A tryptophan sits on a strand of the target, an AA1-like domain-containing protein from Cutaneotrichosporon, and our 78-residue minibinder starts out pairing its first strand with that one. The site also includes a basic patch and a proline-rich tail. Every structure and outcome here is computed, and none is measured in an experiment.

Target: MLAKTFLALFAAAAAIAAPAEHEERDLENRDLEGRALCPGTLIDGPRTILNGAGTLRVYYTTASGGTNCAYVTNDTGAKANMKLTLWDTSDPKYRSSIDEGSFFSYAGPVKLSTMANRCMQVRVTINGQSWQSMKAWHCGSGQVAGAGGGGNPPPPPRLGAPNNAW

Starting binder: MDNRYEMAYQKVTAKFKNSDGEIVEKPGLYVQVYDYEKGEYVDEDILEDDDDIDLDIDDDELFDKVMEKVKKDYLKNQ

A model of the two together, with the target as the first chain:
Amino acid sequence: MLAKTFLALFAAAAAIAAPAEHEERDLENRDLEGRALCPGTLIDGPRTILNGAGTLRVYYTTASGGTNCAYVTNDTGAKANMKLTLWDTSDPKYRSSIDEGSFFSYAGPVKLSTMANRCMQVRVTINGQSWQSMKAWHCGSGQVAGAGGGGNPPPPPRLGAPNNAW
Amino acid sequence: MDNRYEMAYQKVTAKFKNSDGEIVEKPGLYVQVYDYEKGEYVDEDILEDDDDIDLDIDDDELFDKVMEKVKKDYLKNQ
């Protein structure tokens, strides 16, 4: 009887952890768009930003004193350097939630609780392109926006290669 | 900038005219500002990589510096 068989069992557990993580990361966008990455109601988006490099979605739920949640999909077709920052701009200290990395599928979700009747702000950077929302954004108690509904139209900054002829 | 304006930028390679009149290609920053009151883009410019704008710094630091420059320049010209 091999007592070392039990030692191999703990080694097998280590092997289990390593391979599956890459596949789960690559599949998350497809699965999680069928399941909300963010709890609550979509209040902004899908909003195309950065000349089609990303799509931002913002959610709100009443849980935990009001929770704002956002994520941005990587629409570049390749792994991208991404940073998504969510601020509470009603907080004098500008508390934040940040996700930064090199991602195939998306950045986020980023969340802040205790957001009822507070304003948020978002910045997204994808591969050296950056966009930031207005400073006092979605300040509403009960703000609810469908895709393309409610309030001002999304202001997609139209970044594209300028015609820089001489 | 407050609730009236949004900004975006993109790092680009752009053509600039140097002091000798020659056209050179170098790193630049294409900047767009949207004005919610006017419902239109009100400032689109290509900023040159120089002492005031250093494209090699951290992206958040770069964003903040460009925002301050745009705020100063835009408000001055209103």
């Amino acid at each position: 009887m091999l007592a070392k068989t039990f030692l191999a069992l703990f080694a097998a557990a280590a092997a289990i952890a390593a391979p599956a993580e890459h596949e789960e990361r690559d599949l998350e966008n497809r699965d999680l768009e069928g399941r909300a990455l963010c709890p609550g109601t979509l209040i902004d988006g899908p909003r195309t930003i950065l000349n089609g490099a990303g799509t931002l979605r913002v959610y709100y739920t009443t849980a935990s004193g009001g929770t704002n949640c956002a994520y941005v999909t990587n629409d570049t077709g390749a792994k991208a350097n991404m940073k998504l920052t969510l601020w509470d701009t009603s907080d004098p200290k500008y508390r934040s939630s940040i996700d930064e990395g090199s991602f195939f599928s998306y950045a986020g979700p980023v969340k802040l609780s205790t957001m009822a009747n507070r304003c948020m702000q978002v910045r997204v950077t994808i591969n050296g392109q950056s966009w930031q929302s207005m400073k006092a954004w979605h300040c509403g108690s009960g703000q609810v926006a469908g895709a393309g509904g409610g309030g001002n139209p999304p202001p997609p900054p139209r970044l594209g290669a300028p015609n820089n002829a001489w | 900038m407050d609730n009236r304006y949004e900004m975006a930028y993109q790092k680009v390679t752009a053509k600039f005219k140097n002091s000798d009149g020659e056209i050179v290609e170098k790193p630049g920053l294409y900047v767009q500002v949207y004005d919610y009151e006017k419902g239109e883009y009100v400032d689109e410019d290509i900023l040159e990589d120089d002492d005031d704008i250093d494209l090699d710094i951290d992206d958040d630091e770069l964003f903040d510096k460009v925002m301050e420059k745009v705020k100063k320049d835009y408000l001055k010209n209103q």

That tryptophan is target W131, against which binder E6 and A8 rest. Each trial edits the reference, meaning the best design so far.

Trial 1 makes N3M+Q10G+Y41M, and predicted affinity slips. Binder Y41 lies against target P157 and R158 and hydrogen-bonds to the tail's backbone, whereas methionine finds no lasting contact. Binder G10 only grazes target Q129 and L159, M3 keeps target A136 but loses M134, and E44 loses its salt bridge to target R158. A looser hold on the tail is a plausible cause.

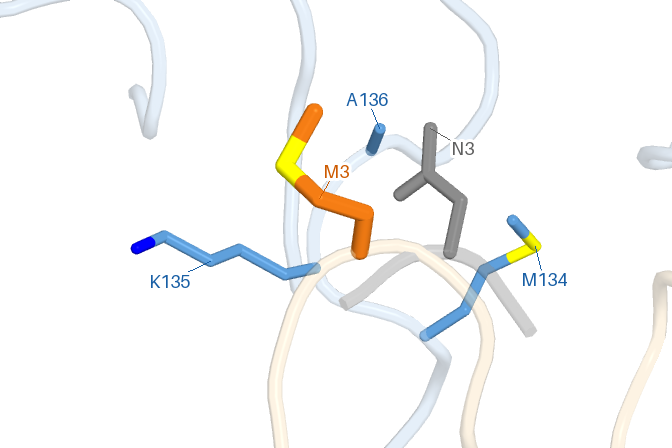
Binder edit N3M near target M134, K135 and A136, with the old side chain gray, the new one orange and target residues blue. Throughout, dashed lines are the polar contacts of just the one model drawn; a bond that most other predictions lack is treated as absent in the text.

Trial 2 assesses N3G+Y41N+D64E, and the modelled binder underperforms the reference. Glycine nearly lets go of target M134 and A136, and binder position 41 again loses the tail. Binder E64 keeps the salt bridge to target R123, so suspicion falls more on the other two edits.

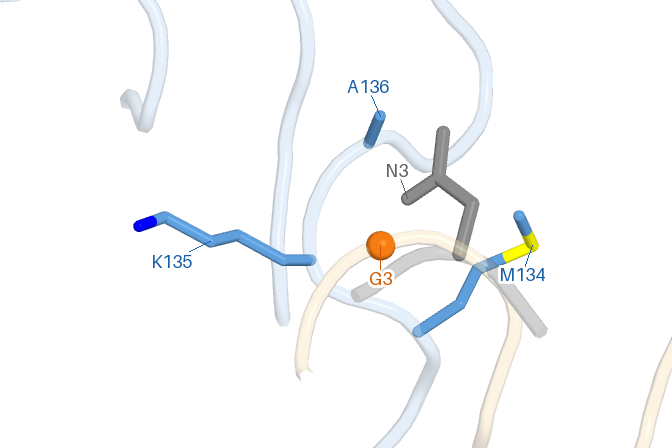
Binder edit N3G beside target M134, K135 and A136.

Trial 3 is the set Q10S+Y30W+E44D, and its predicted standing is far above the reference. Binder Y30 touches target L159 and P162, while the larger tryptophan covers the whole stretch from L159 to P162. Binder S10 adds a hydrogen bond to target Q129, although D44 gives up the salt bridge to target R158. A broad ring probably suits this glycine, alanine and proline surface, where little shields the backbone, but no edit is isolated. All three carry forward.

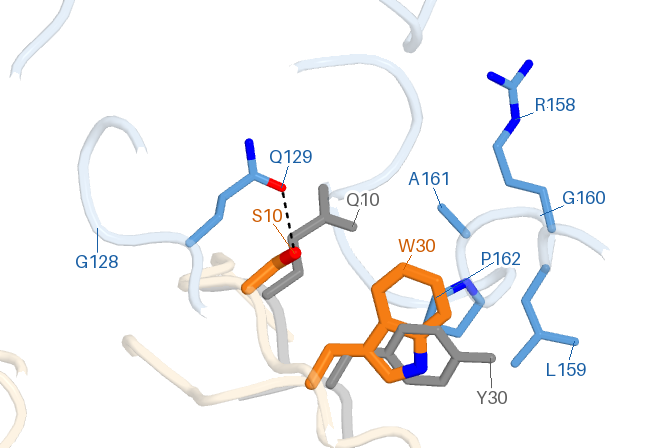
Binder edits Y30W+Q10S with target Q129 and R158 through P162.

In trial 4, calculations indicate that N3L+A8R+I46A strongly disfavors complex formation. No reliable bound arrangement emerges, so we can reason only from the old contacts. Binder A8 sits against target W131, where a long, charged arginine may fit poorly, and trimming binder I46 probably costs its contact with target P162.

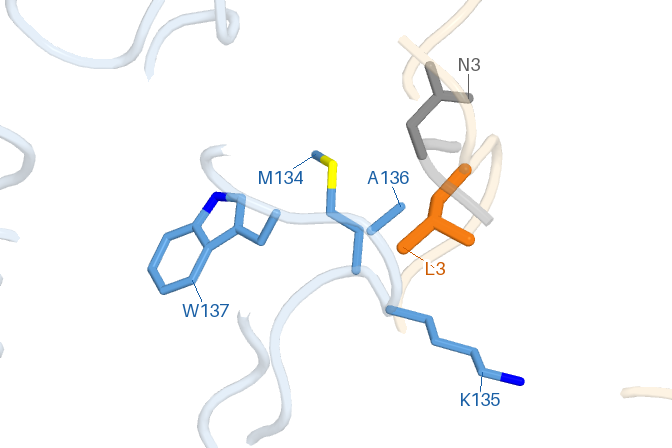
Binder edit N3L, overlaid on the reference pose, near target M134 through W137.

With D2E+Y36H+I46M+F63W in trial 5, predicted affinity drops sharply. The variant cannot be placed with confidence. In the reference, binder F63 lies across target R123, S130 and Q132, and binder Y36 hydrogen-bonds to target R47. Tryptophan may crowd the first site, and histidine may fall short of the second.

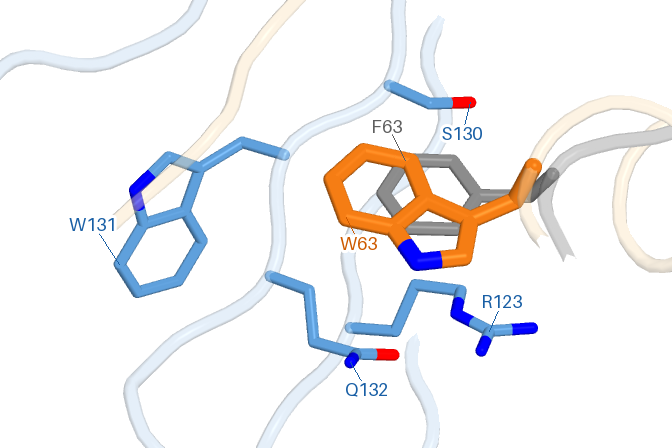
Binder edit F63W with target R123 and S130 through Q132.

Trial 6 tests E25Q+I46M+M67F, and the binder is predicted to perform like the reference. Each position keeps its partner: binder Q25 meets target W166, M46 meets target P162, and F67 merely brushes target Q132. These swaps appear tolerated, which also makes I46M a less likely culprit in trial 5. None is kept.

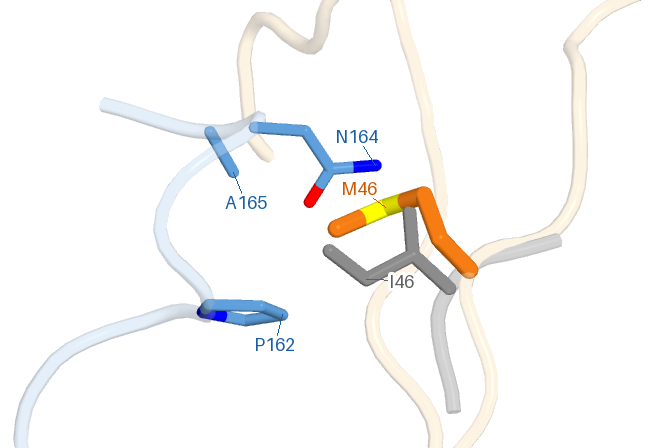
Binder edit I46M near target P162, N164 and A165.

The set in trial 7, E6S+A8P+Y9F+I46Y, ranks far below the reference in the prediction. Its placement is uncertain. Serine cannot reproduce the salt bridge from binder E6 to target R47. Proline, which lacks a backbone NH and distorts strands, lands between binder residues 7 and 9, the ones that pair with target Q132 and S130. Either change could undermine the central strand.

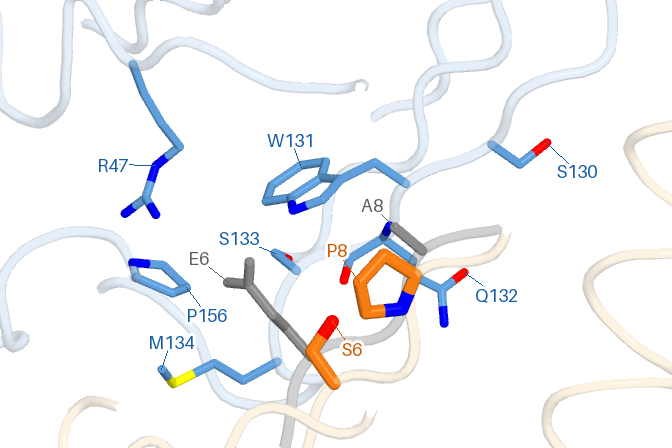
Binder edits E6S+A8P, overlaid on the reference pose, with target R47 and S130 through M134.

For trial 8, calculations show Y9F+K15L+D64E+M67N weighing heavily against complex formation. There is no dependable complex to inspect. Binder K15 normally pairs its backbone with target N164 and rests on target W166, and branched leucine may lie less well along that ring. Y9F and D64E have also appeared in losing sets, so the cause stays open.

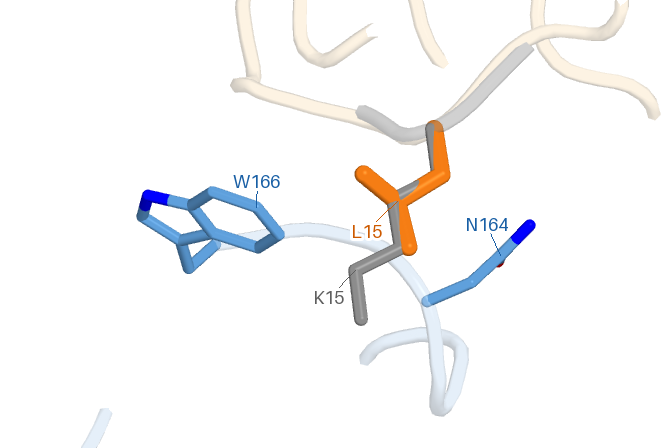
Binder edit K15L, overlaid on the reference pose, beside target N164 and W166.

Where trial 9 makes Y36L+Y41H+D64E, expected affinity falls steeply. The binding mode is unresolved, but both tyrosines have jobs in the reference: binder Y36 reaches target R47 and M134, and Y41 leans on target P156. Leucine cannot make the side-chain hydrogen bond, and histidine offers proline a smaller, more polar face, which may explain the loss.

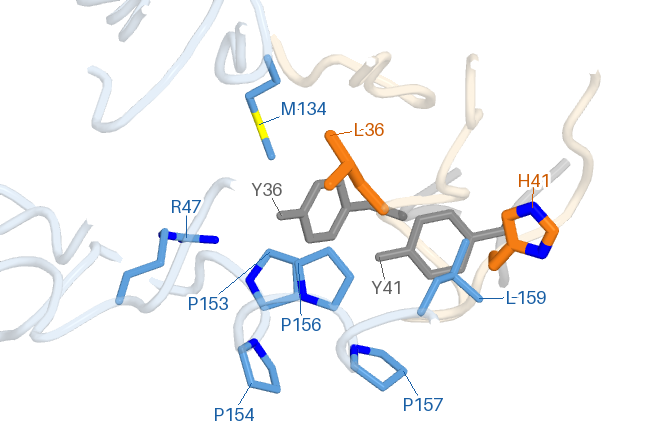
Binder edits Y41H+Y36L, overlaid on the reference pose, near target R47, M134 and P156.

Trial 10 assesses A14L+E25S+F63H, and the modelled binder greatly underperforms the reference. No trustworthy pose results. Leucine adds bulk where binder A14 meets target A165, serine shortens the reach toward target W166, and histidine puts a polar ring by target R123. With both replacements of binder F63 in losing sets, phenylalanine may be the better fit.

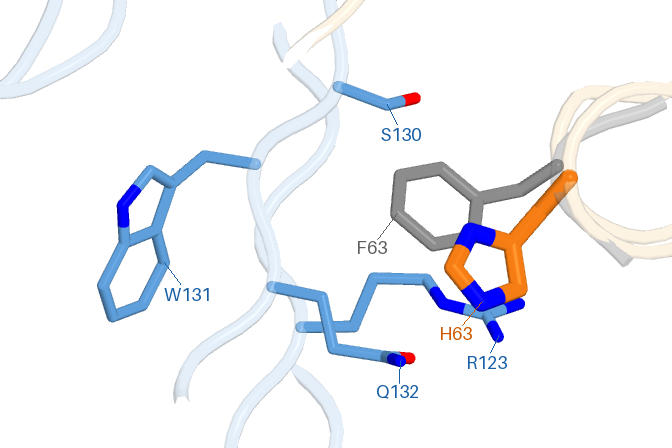
Binder edit F63H, overlaid on the reference pose, with target R123 and S130 through Q132.

Trial 11 combines E6P+K11R+V12S, and its computed standing is far beneath the reference. The new contacts cannot be read reliably. Proline removes the acid that binder E6 offers to target R47 and W131, and may bend the strand. Serine also removes nonpolar surface where binder V12 touches target A165 and W166.

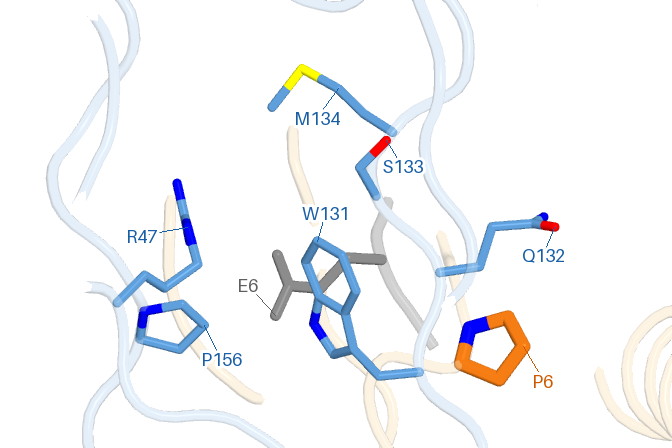
Binder edit E6P, overlaid on the reference pose, near target R47, W131 and S133.

In trial 12, A14K+K15L+Y34F+Y41N is calculated to make complex formation much less favorable. The binder shifts, and none of the four positions keeps a stable contact. Binder residues 14 and 15 leave target N164 through W166, while 34 and 41 leave target P156. Binder T13 also loses its backbone pairing with target W166. Disturbing two holds on the tail together seems to release it.

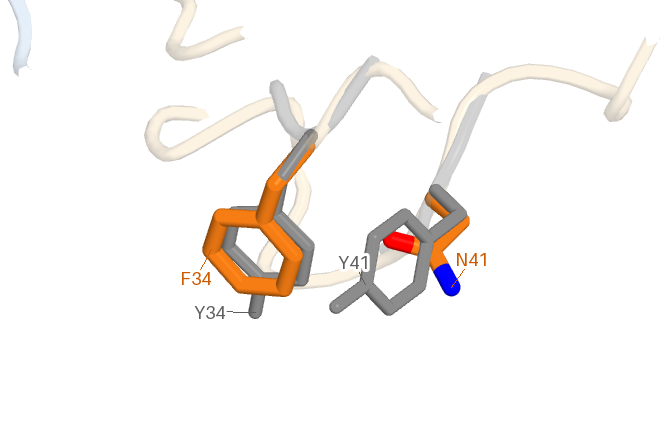
Binder edits Y41N+Y34F, with the old binder overlaid on the new pose.

Trial 13 makes Y5L+K15E+D60L, and predicted affinity plunges. No convincing complex forms. Binder D60 bridges target K83 and R123, and leucine can complement neither charge. That is an attractive explanation, although binder K15, which rests on target W166, is replaced here too.

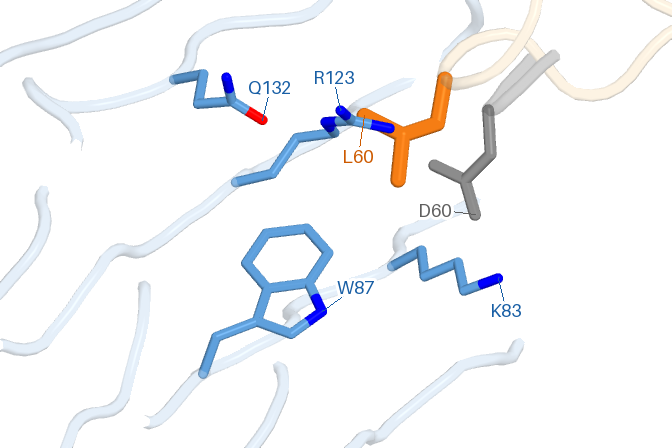
Binder edit D60L, overlaid on the reference pose, with target K83, W87, R123 and Q132.

Trial 14 tests K11N+T13W+A14F, and the binder is predicted to trail the reference by a wide margin. Its position on the target is unclear. Binder T13 pairs with the backbone of target W166, and A14 sits against target A165, so two large rings may obstruct that close approach.

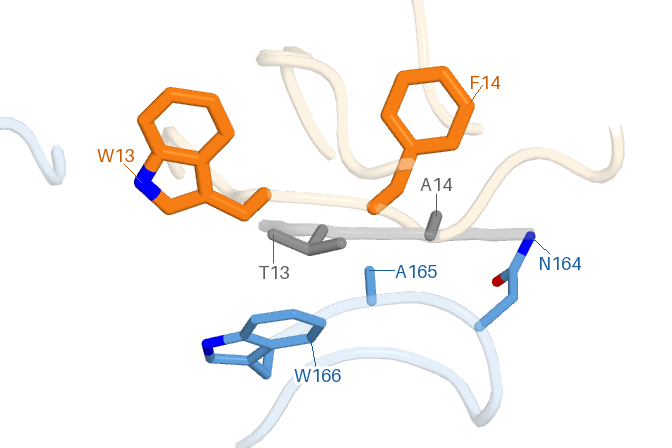
Binder edits T13W+A14F beside target N164, A165 and W166.

Trial 15 is the set A8Q+D45N+D50E+I57V, which is computed to outperform the reference. Binder Q8 keeps alanine's contact with target W131 and adds hydrogen bonds to target N51 and the backbone of target L50. Binder N45 touches target P162 and hydrogen-bonds to the backbone of target N164, where aspartate has no regular partner. Binder S10 and Q32 also pick up target N51, while binder E50 and V57 stay off the interface. The new polar contacts probably explain the gain, and they suggest that position 8 has room for more than alanine. All four edits carry forward.

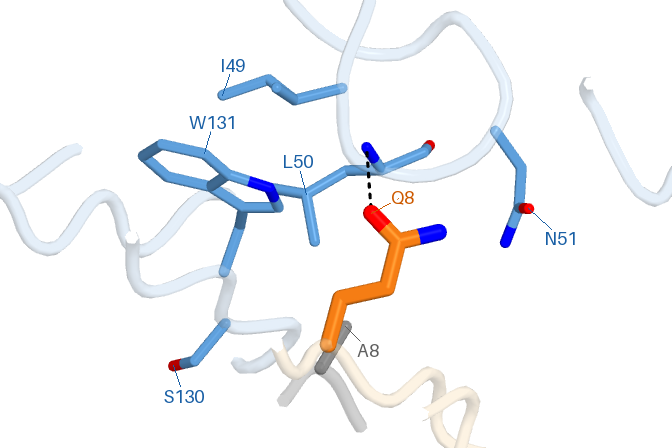
Binder edit A8Q with target I49, L50, N51, S130 and W131.

The best design overall is therefore the starting binder with A8Q+Q10S+Y30W+E44D+D45N+D50E+I57V. It is predicted to be far better than the start, with a confidently modelled interface.

Final binder: MDNRYEMQYSKVTAKFKNSDGEIVEKPGLWVQVYDYEKGEYVDDNILEDEDDIDLDVDDDELFDKVMEKVKKDYLKNQ

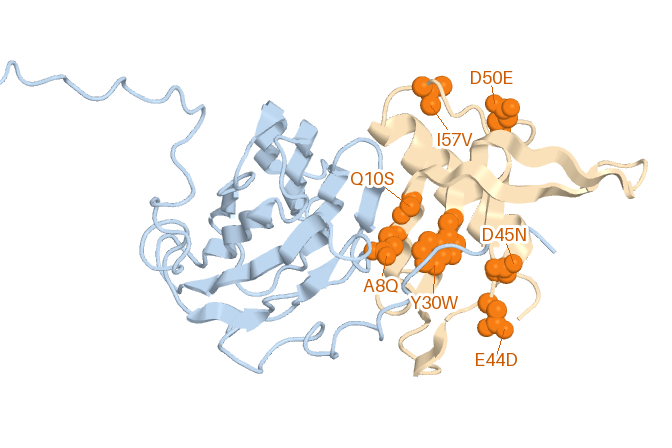
The whole final complex, with the target pale blue, the binder pale orange and side chains that differ from the start as orange spheres.

For your own binder, the predictions favor an unbroken strand whose residues 7 and 9 pair with target Q132 and S130. Around it, they favor an acid at binder position 6 for target R47 and W131, and neutral hydrogen-bonding side chains at 8, 10 and 32 for target N51. On the binder's helix, they favor keeping acids at 60 and 64 facing the target's K83 and R123 patch, with phenylalanine at 63.

Along the target's tail, the predictions favor aromatic faces against prolines: tyrosines at binder positions 34, 36 and 41, and tryptophan at 30. Binder N45 and K15 hold the tail's far end. What they appear to disfavor is proline in the pairing strand, arginine at binder position 8, bulk at 13 and 14, and loss of those tyrosines, the acids or K15. Since every trial changes several residues, each of these single-position preferences remains an inference.